# Designing a Minibinder Against a DUF3795 Domain Protein

Some target surfaces offer a binder one obvious feature to grip. This one offers several small ones that ask for different things. The target is a DUF3795 domain-containing protein from an unclassified member of Candidatus Omnitrophota. The site considered here joins a loop to parts of nearby helices. Acidic side chains sit close to a cluster of lysines, and between them lie small nonpolar patches, cysteines and exposed stretches of backbone. A charge that suits one spot may be repelled a short distance away, and a greasy side chain needs a nonpolar neighbor to justify it.

The binder is an 85-residue minibinder built from helices. Structures and binding effects alike were computed with a model; nothing here was measured in a laboratory.

Target sequence: MALSKGKGFWTDKTACWEVRGCEVKPGGAPSCPAYKKQEYPCWVIKGTICKGESGVDVSVCKICKVYKDHGKGEDIKITQ

Starting binder sequence: SLRITRRMARRITEITALALKANGTSPKRVRIVRRKMRRFLARLVRSGALLTKDEFRRMLRRNFGRLVERDIIDSFANVVFEEFS

On the target, the loop residues include I49, C50, G52, E53, D57 and C64. The helical ones include R20, S59, V60, K62, I63, K65 and K68. The starting binder had no trustworthy predicted placement on this surface, so its contacts cannot be described. Each step below was made on the running best, the most favored design up to that point.

## Step 1: A22E and N23K

A22E and N23K, neighbors on the binder's helix 1, were together disfavored by the calculation, and the running best stayed as it was. The pair replaces a small nonpolar residue with an acid, and a neutral polar one with a longer, positively charged one. Neither the old nor the new design had a reliable pose, so no contact explains the result.

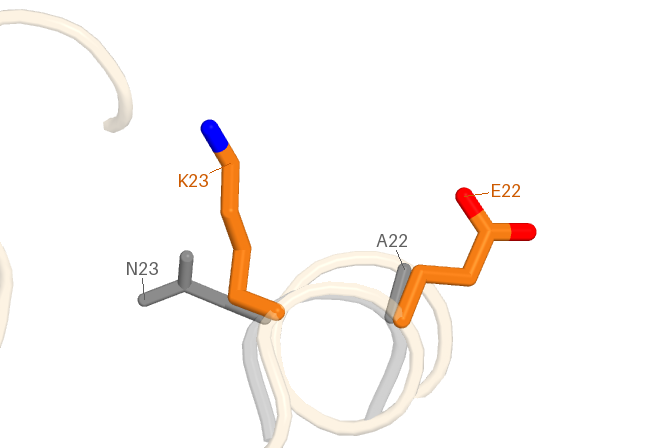
A22E and N23K, with the old side chains gray and the new ones orange (target residues are blue in these close-ups, but none is near enough to be drawn here); the old binder is laid onto the new pose. In every panel, a dashed line is a polar contact in that particular model; the description keeps to bonds found in a majority of the models.

## Step 2: R11T, A19Y and N23K

R11T, A19Y and N23K, all on helix 1, were predicted to impair binding, so none was kept. R11T removes a positive charge, A19Y swaps a tiny side chain for a large aromatic one, and N23K adds a charge. With no dependable pose before or after, the contacts cannot say which change mattered.

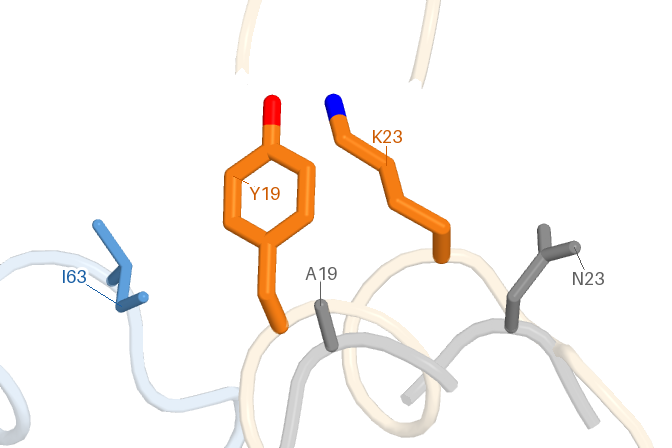
N23K and A19Y, with the old binder laid onto the new pose and target residue I63 drawn.

## Step 3: L18K and V79P

With L18K on helix 1 and V79P on helix 4, the modelled interface deteriorated, and the running best was again unchanged. Lysine trades a nonpolar side chain for a charged one. Proline fits poorly inside a helix because its backbone nitrogen has no hydrogen to offer. Either could plausibly do harm, but the uncertain poses leave the cause open.

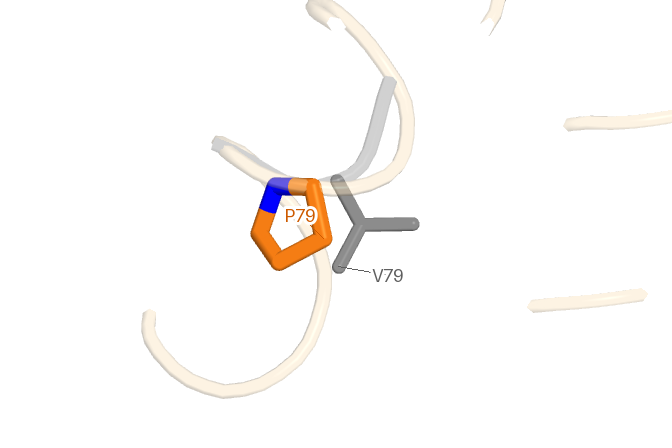
V79P, with the old binder laid onto the new pose; no target residue is close enough to be drawn.

## Step 4: A17T, E55V and E83R

The combination of A17T on helix 1, E55V on helix 3 and E83R on helix 4 was strongly favored by the calculation and became the running best. A confident placement now appeared. In it, R83 lay against the target's D57 and formed a salt bridge with it, a natural match of opposite charges. T17 and V55 made no lasting contact with the target. R83 offers the most visible explanation, but the three substitutions were not tested apart.

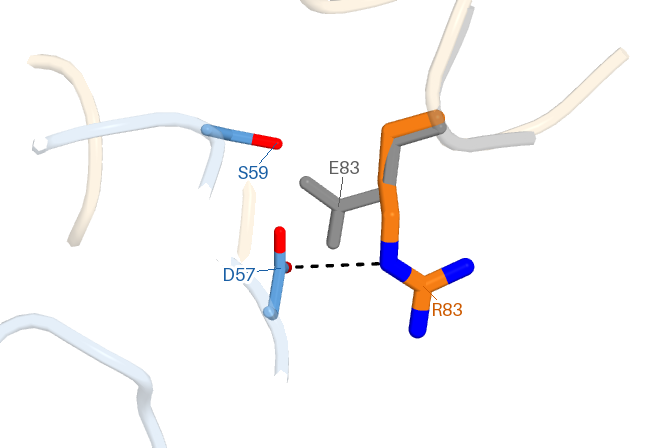
E83R, with the old binder laid onto the new pose and target residues D57 and S59 drawn.

## Step 5: R11Q, N23L and E82D

R11Q and N23L on helix 1, with E82D on helix 4, were predicted to destabilize the complex severely, and the running best was retained. Before the change, R11 formed a salt bridge with D57 and its side chain hydrogen-bonded to the backbone of C50 and D57. N23's side chain hydrogen-bonded to the backbone of I63, and E82 paired with K62. The variant had no reliable pose. Glutamine lacks arginine's charge and leucine cannot hydrogen-bond through its side chain, so both are plausible contributors. Aspartate keeps the acid on a shorter chain.

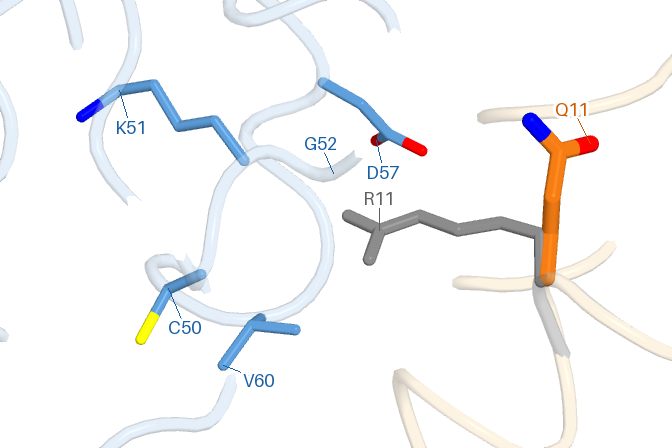
R11Q, with the variant laid onto the earlier design's pose and target residues C50, K51, G52, D57 and V60 drawn.

## Step 6: R29K and A42N

R29K and A42N, both on helix 2, were predicted to improve binding and were carried forward together. Neither position held a steady contact with the target, before or after. The differences appeared elsewhere: K21 now lay against R20, N23 gained a hydrogen bond to the backbone of K65, and F76 rested on I63. How two substitutions away from the interface would bring this about is not explained by the contacts.

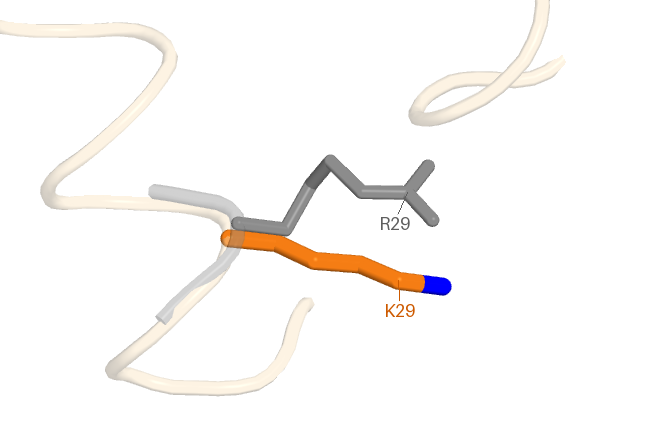
R29K; no target residue is close enough to be drawn.

## Step 7: A19I and F76Y

A19I on helix 1 and F76Y on helix 4 made the modelled interface much worse, and both were dropped. The two positions touched I63 before and still did afterward. What disappeared lay nearby: I15 against S59, A22 against C64, and N23's hydrogen bond to the backbone of I63. One possible reading is that the bulkier isoleucine crowded a tight spot, but tyrosine's added hydroxyl could also have contributed.

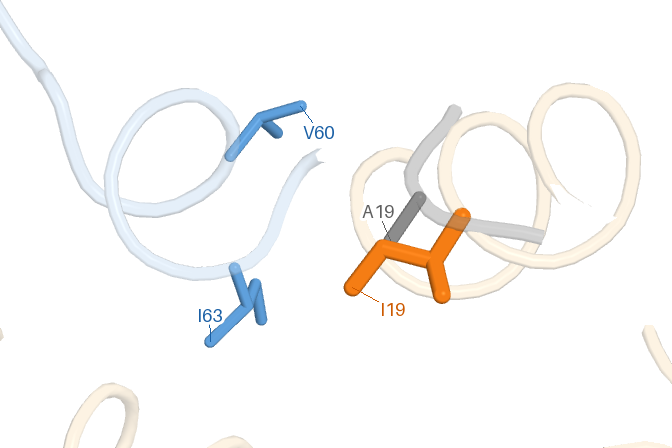
A19I, with target residues V60 and I63 drawn.

## Step 8: N23I and R83H

N23I on helix 1 and R83H on helix 4 were heavily disfavored by the calculation, leaving the running best in place. N23 had been hydrogen-bonding to the backbone of I63 and K65, while R83 held its salt bridge with D57. The variant had no dependable pose. Isoleucine's side chain cannot form those hydrogen bonds, and histidine is usually a weaker positive partner than arginine, so either loss may have counted.

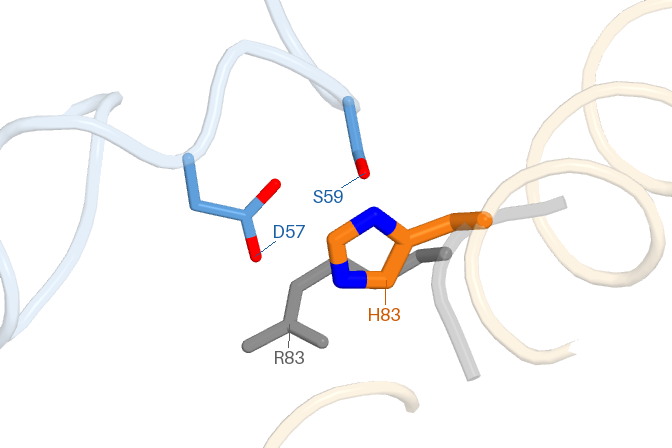
R83H, with target residues D57 and S59 drawn.

## Step 9: E14Y and I15V

E14Y and I15V, adjacent on helix 1, were predicted to impair binding badly, and the running best did not change. E14 had only grazed G52, while I15 lay against S59 and V60. Valine stays nonpolar but is smaller, so it may fill that spot less well; tyrosine brings much more bulk beside the loop. No confident pose remained to show which mattered.

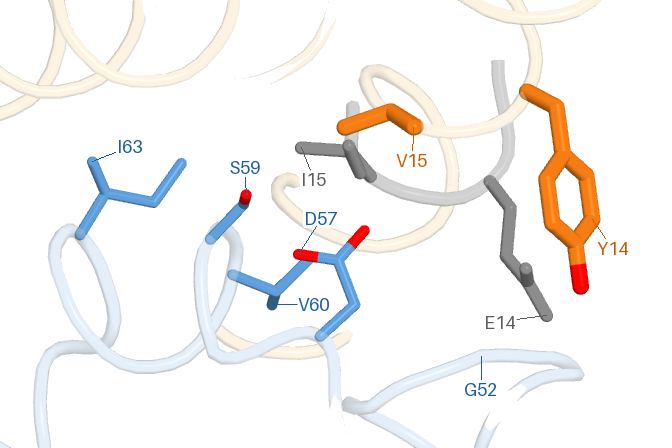
I15V and E14Y, with target residues G52, D57, S59, V60 and I63 drawn.

## Step 10: L18F and R83E

Pairing L18F on helix 1 with R83E on helix 4 led to a large predicted loss, and neither was kept. L18 had been nestled against C50 and V60, and R83 was still paired with D57. Phenylalanine is nonpolar like leucine but larger and flat, while glutamate reverses the charge facing D57. Both are reasonable suspects, and the variant's pose was too uncertain to choose between them.

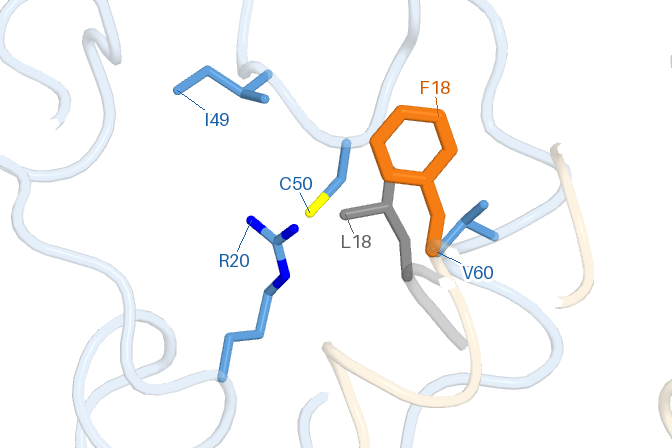
L18F, with target residues R20, I49, C50 and V60 drawn.

## Step 11: K21R and R83E

K21R on helix 1, combined with R83E on helix 4, was favored by the calculation and became the new running best. This restored the starting residue at position 83. E83 merely brushed S59, and R21 sat near the like-charged R20, so neither new side chain offers an obvious reward. The binder shifted, however: L18 reached G52, A22 met C50, and N23 met C64. R11 lost its hydrogen bonds to the backbone of C50 and D57. The gain may come from this resettling. It also shows that R83 was not indispensable.

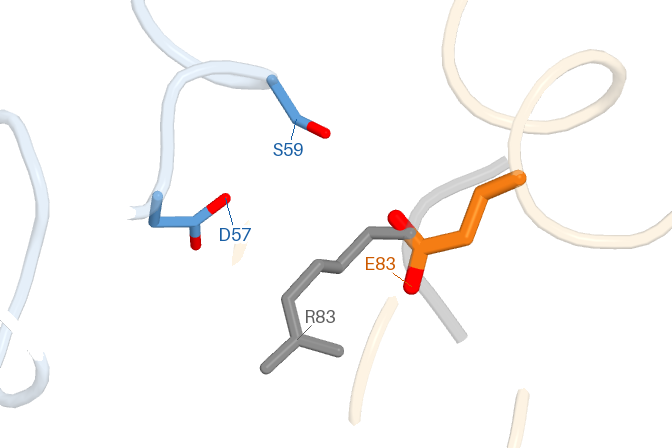
R83E, with target residues D57 and S59 drawn.

## Step 12: R21K, P27A and I72E

R21K on helix 1, P27A on helix 2 and I72E on helix 4 were together predicted to destabilize the complex strongly, so the running best stood. R21 had been near R20, P27 had no steady target contact, and I72 only skimmed I63. The variant lacked a reliable pose. Placing a charged glutamate beside nonpolar I63 is a plausible problem, but the trio was not separated.

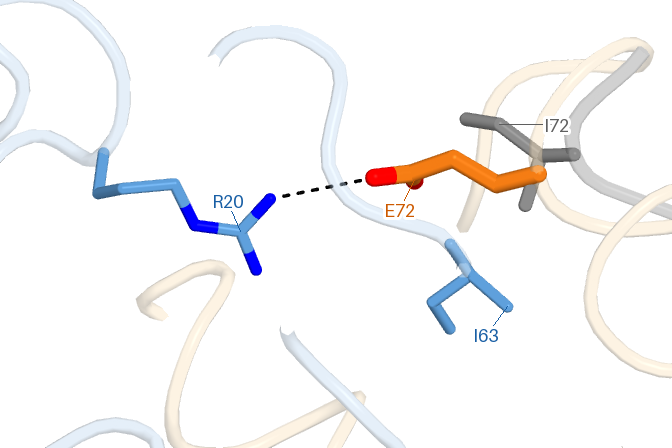
I72E, with target residues R20 and I63 drawn.

## Step 13: E14R and T25V

With E14R on helix 1 and T25V in the loop that follows, the modelled interface improved, and both were carried forward. R14 lightly touched G52 and E53, where its positive charge suits the target's acid better than the old glutamate would. V25 touched nothing steadily. Elsewhere, I72 settled against I63 and C64, and R21 lay along R20. In exchange, E82 lost its salt bridge with K62, and S75 moved off I63. The charge match at E53 may have helped, though the contact was slight.

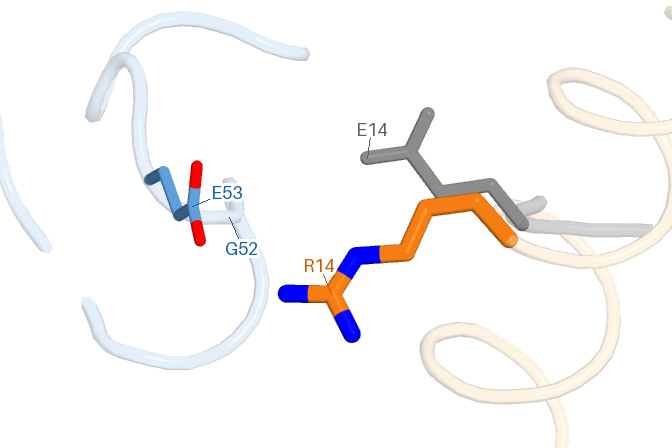
E14R, with target residues G52 and E53 drawn.

## Step 14: I72K and F76L

I72K and F76L, one turn apart on helix 4, were strongly disfavored by the calculation and were not kept. I72 had been in contact with I63, C64, K65 and K68, and F76 with I63. Lysine would bring a positive charge toward two target lysines, a likely source of repulsion. Leucine remains nonpolar but lacks phenylalanine's aromatic ring. The new pose was unreliable, so the shares of blame are unknown.

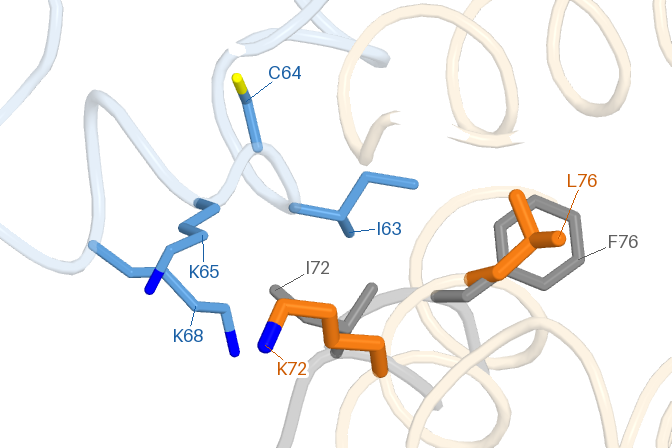
I72K and F76L, with target residues I63, C64, K65 and K68 drawn.

## Step 15: R21W, A22E and S75E

R21W and A22E on helix 1, with S75E on helix 4, caused a steep predicted decline, and the running best held. R21 had lain along R20, A22 had fitted against C50 and C64, and S75 had hydrogen-bonded to K68. Glutamate at position 22 puts size and charge where a small nonpolar residue had fitted, which may explain part of the loss. The acid at position 75 could in principle suit K68, but no confident pose showed such a pairing.

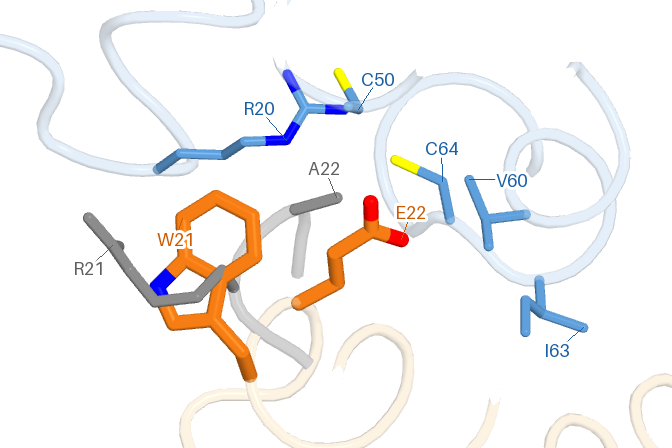
A22E and R21W, with target residues R20, C50, V60, I63 and C64 drawn.

## Step 16: I12M, R21K and I72E

I12M and R21K on helix 1, together with I72E on helix 4, were predicted to impair binding severely, and none was adopted. I12 had no steady target contact, R21 lay beside R20, and I72 touched I63, C64, K65 and K68. Glutamate might seem attractive next to two lysines, but it would also give up a nonpolar side chain beside I63. That cost may have dominated, although the substitutions were not tested singly.

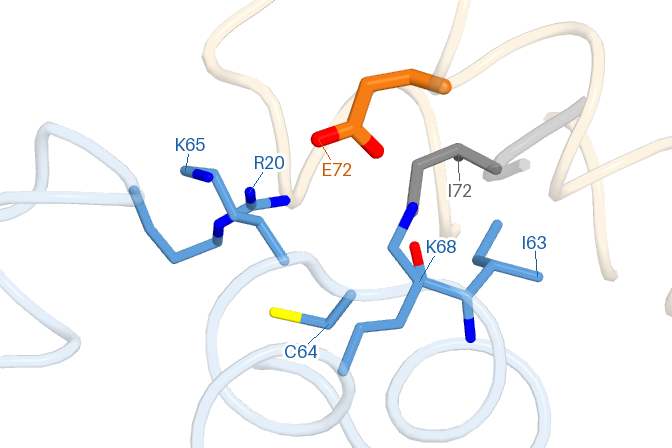
I72E, with target residues R20, I63, C64, K65 and K68 drawn.

## Step 17: N23A and I72Y

N23A on helix 1 and I72Y on helix 4 were sharply disfavored by the calculation, so the running best stayed in place. N23's side chain had hydrogen-bonded to the backbone of I63 and K65, which alanine cannot do. Tyrosine is larger than isoleucine and carries a polar hydroxyl, so it may not fit the same space beside I63. The variant's pose was not dependable enough to divide the effect.

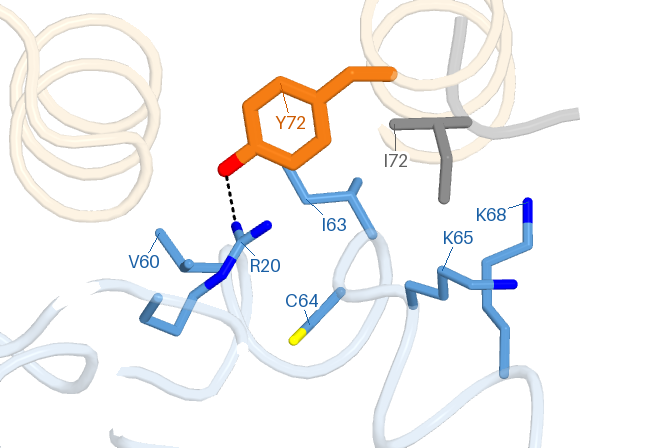
I72Y, with target residues R20, V60, I63, C64, K65 and K68 drawn.

## The overall best

The most favored design was the one reached with E14R and T25V. It was ranked far above the starting binder, and its predicted interface is confident. It also carries A17T, K21R, R29K, A42N and E55V, while position 83 is back to glutamate.

Final binder sequence: SLRITRRMARRITRITTLALRANGVSPKKVRIVRRKMRRFLNRLVRSGALLTKDVFRRMLRRNFGRLVERDIIDSFANVVFEEFS

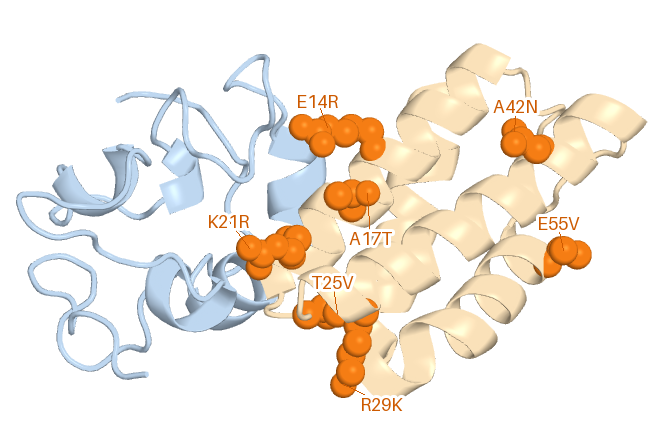
The whole final complex, with the target pale blue, the binder pale orange and the side chains that differ from the start shown as orange spheres.

## What this target wants from a binder

The predictions favor a two-helix grip, with helix 1 and helix 4 carrying the interface. On helix 1, position 11 calls for a positive charge: R11 pairs with D57, and neither threonine nor glutamine was favored there. Position 23 appears to need a side chain that can hydrogen-bond to the backbone of I63 and K65. Lysine, leucine, isoleucine and alanine all appeared in disfavored combinations, so asparagine is the safest choice.

Size matters between those two. Position 18 favors leucine, which sits against G52 and V60; lysine and phenylalanine both fared worse. Positions 19 and 22 favor alanine, close to I63 and to the two cysteines, C50 and C64. Larger or charged replacements there were never favored.

On helix 4, I72 and F76 form a nonpolar contact centered on I63, with I72 also reaching K65 and K68. Glutamate, lysine and tyrosine at position 72 all came with large predicted losses, as did tyrosine and leucine at position 76. V79 adds nonpolar contact with I63 and S59, and proline is best avoided there. S75 hydrogen-bonds to K68, and its one tested replacement, glutamate, was disfavored.

Some lessons are weaker. A positive charge at position 14 may suit E53, and arginine at position 21 was favored despite its closeness to R20. Position 83 gives no firm rule, since arginine and glutamate each arrived with an improvement. Nearly every substitution was tested in company, so these preferences describe patterns in the predictions, not isolated effects.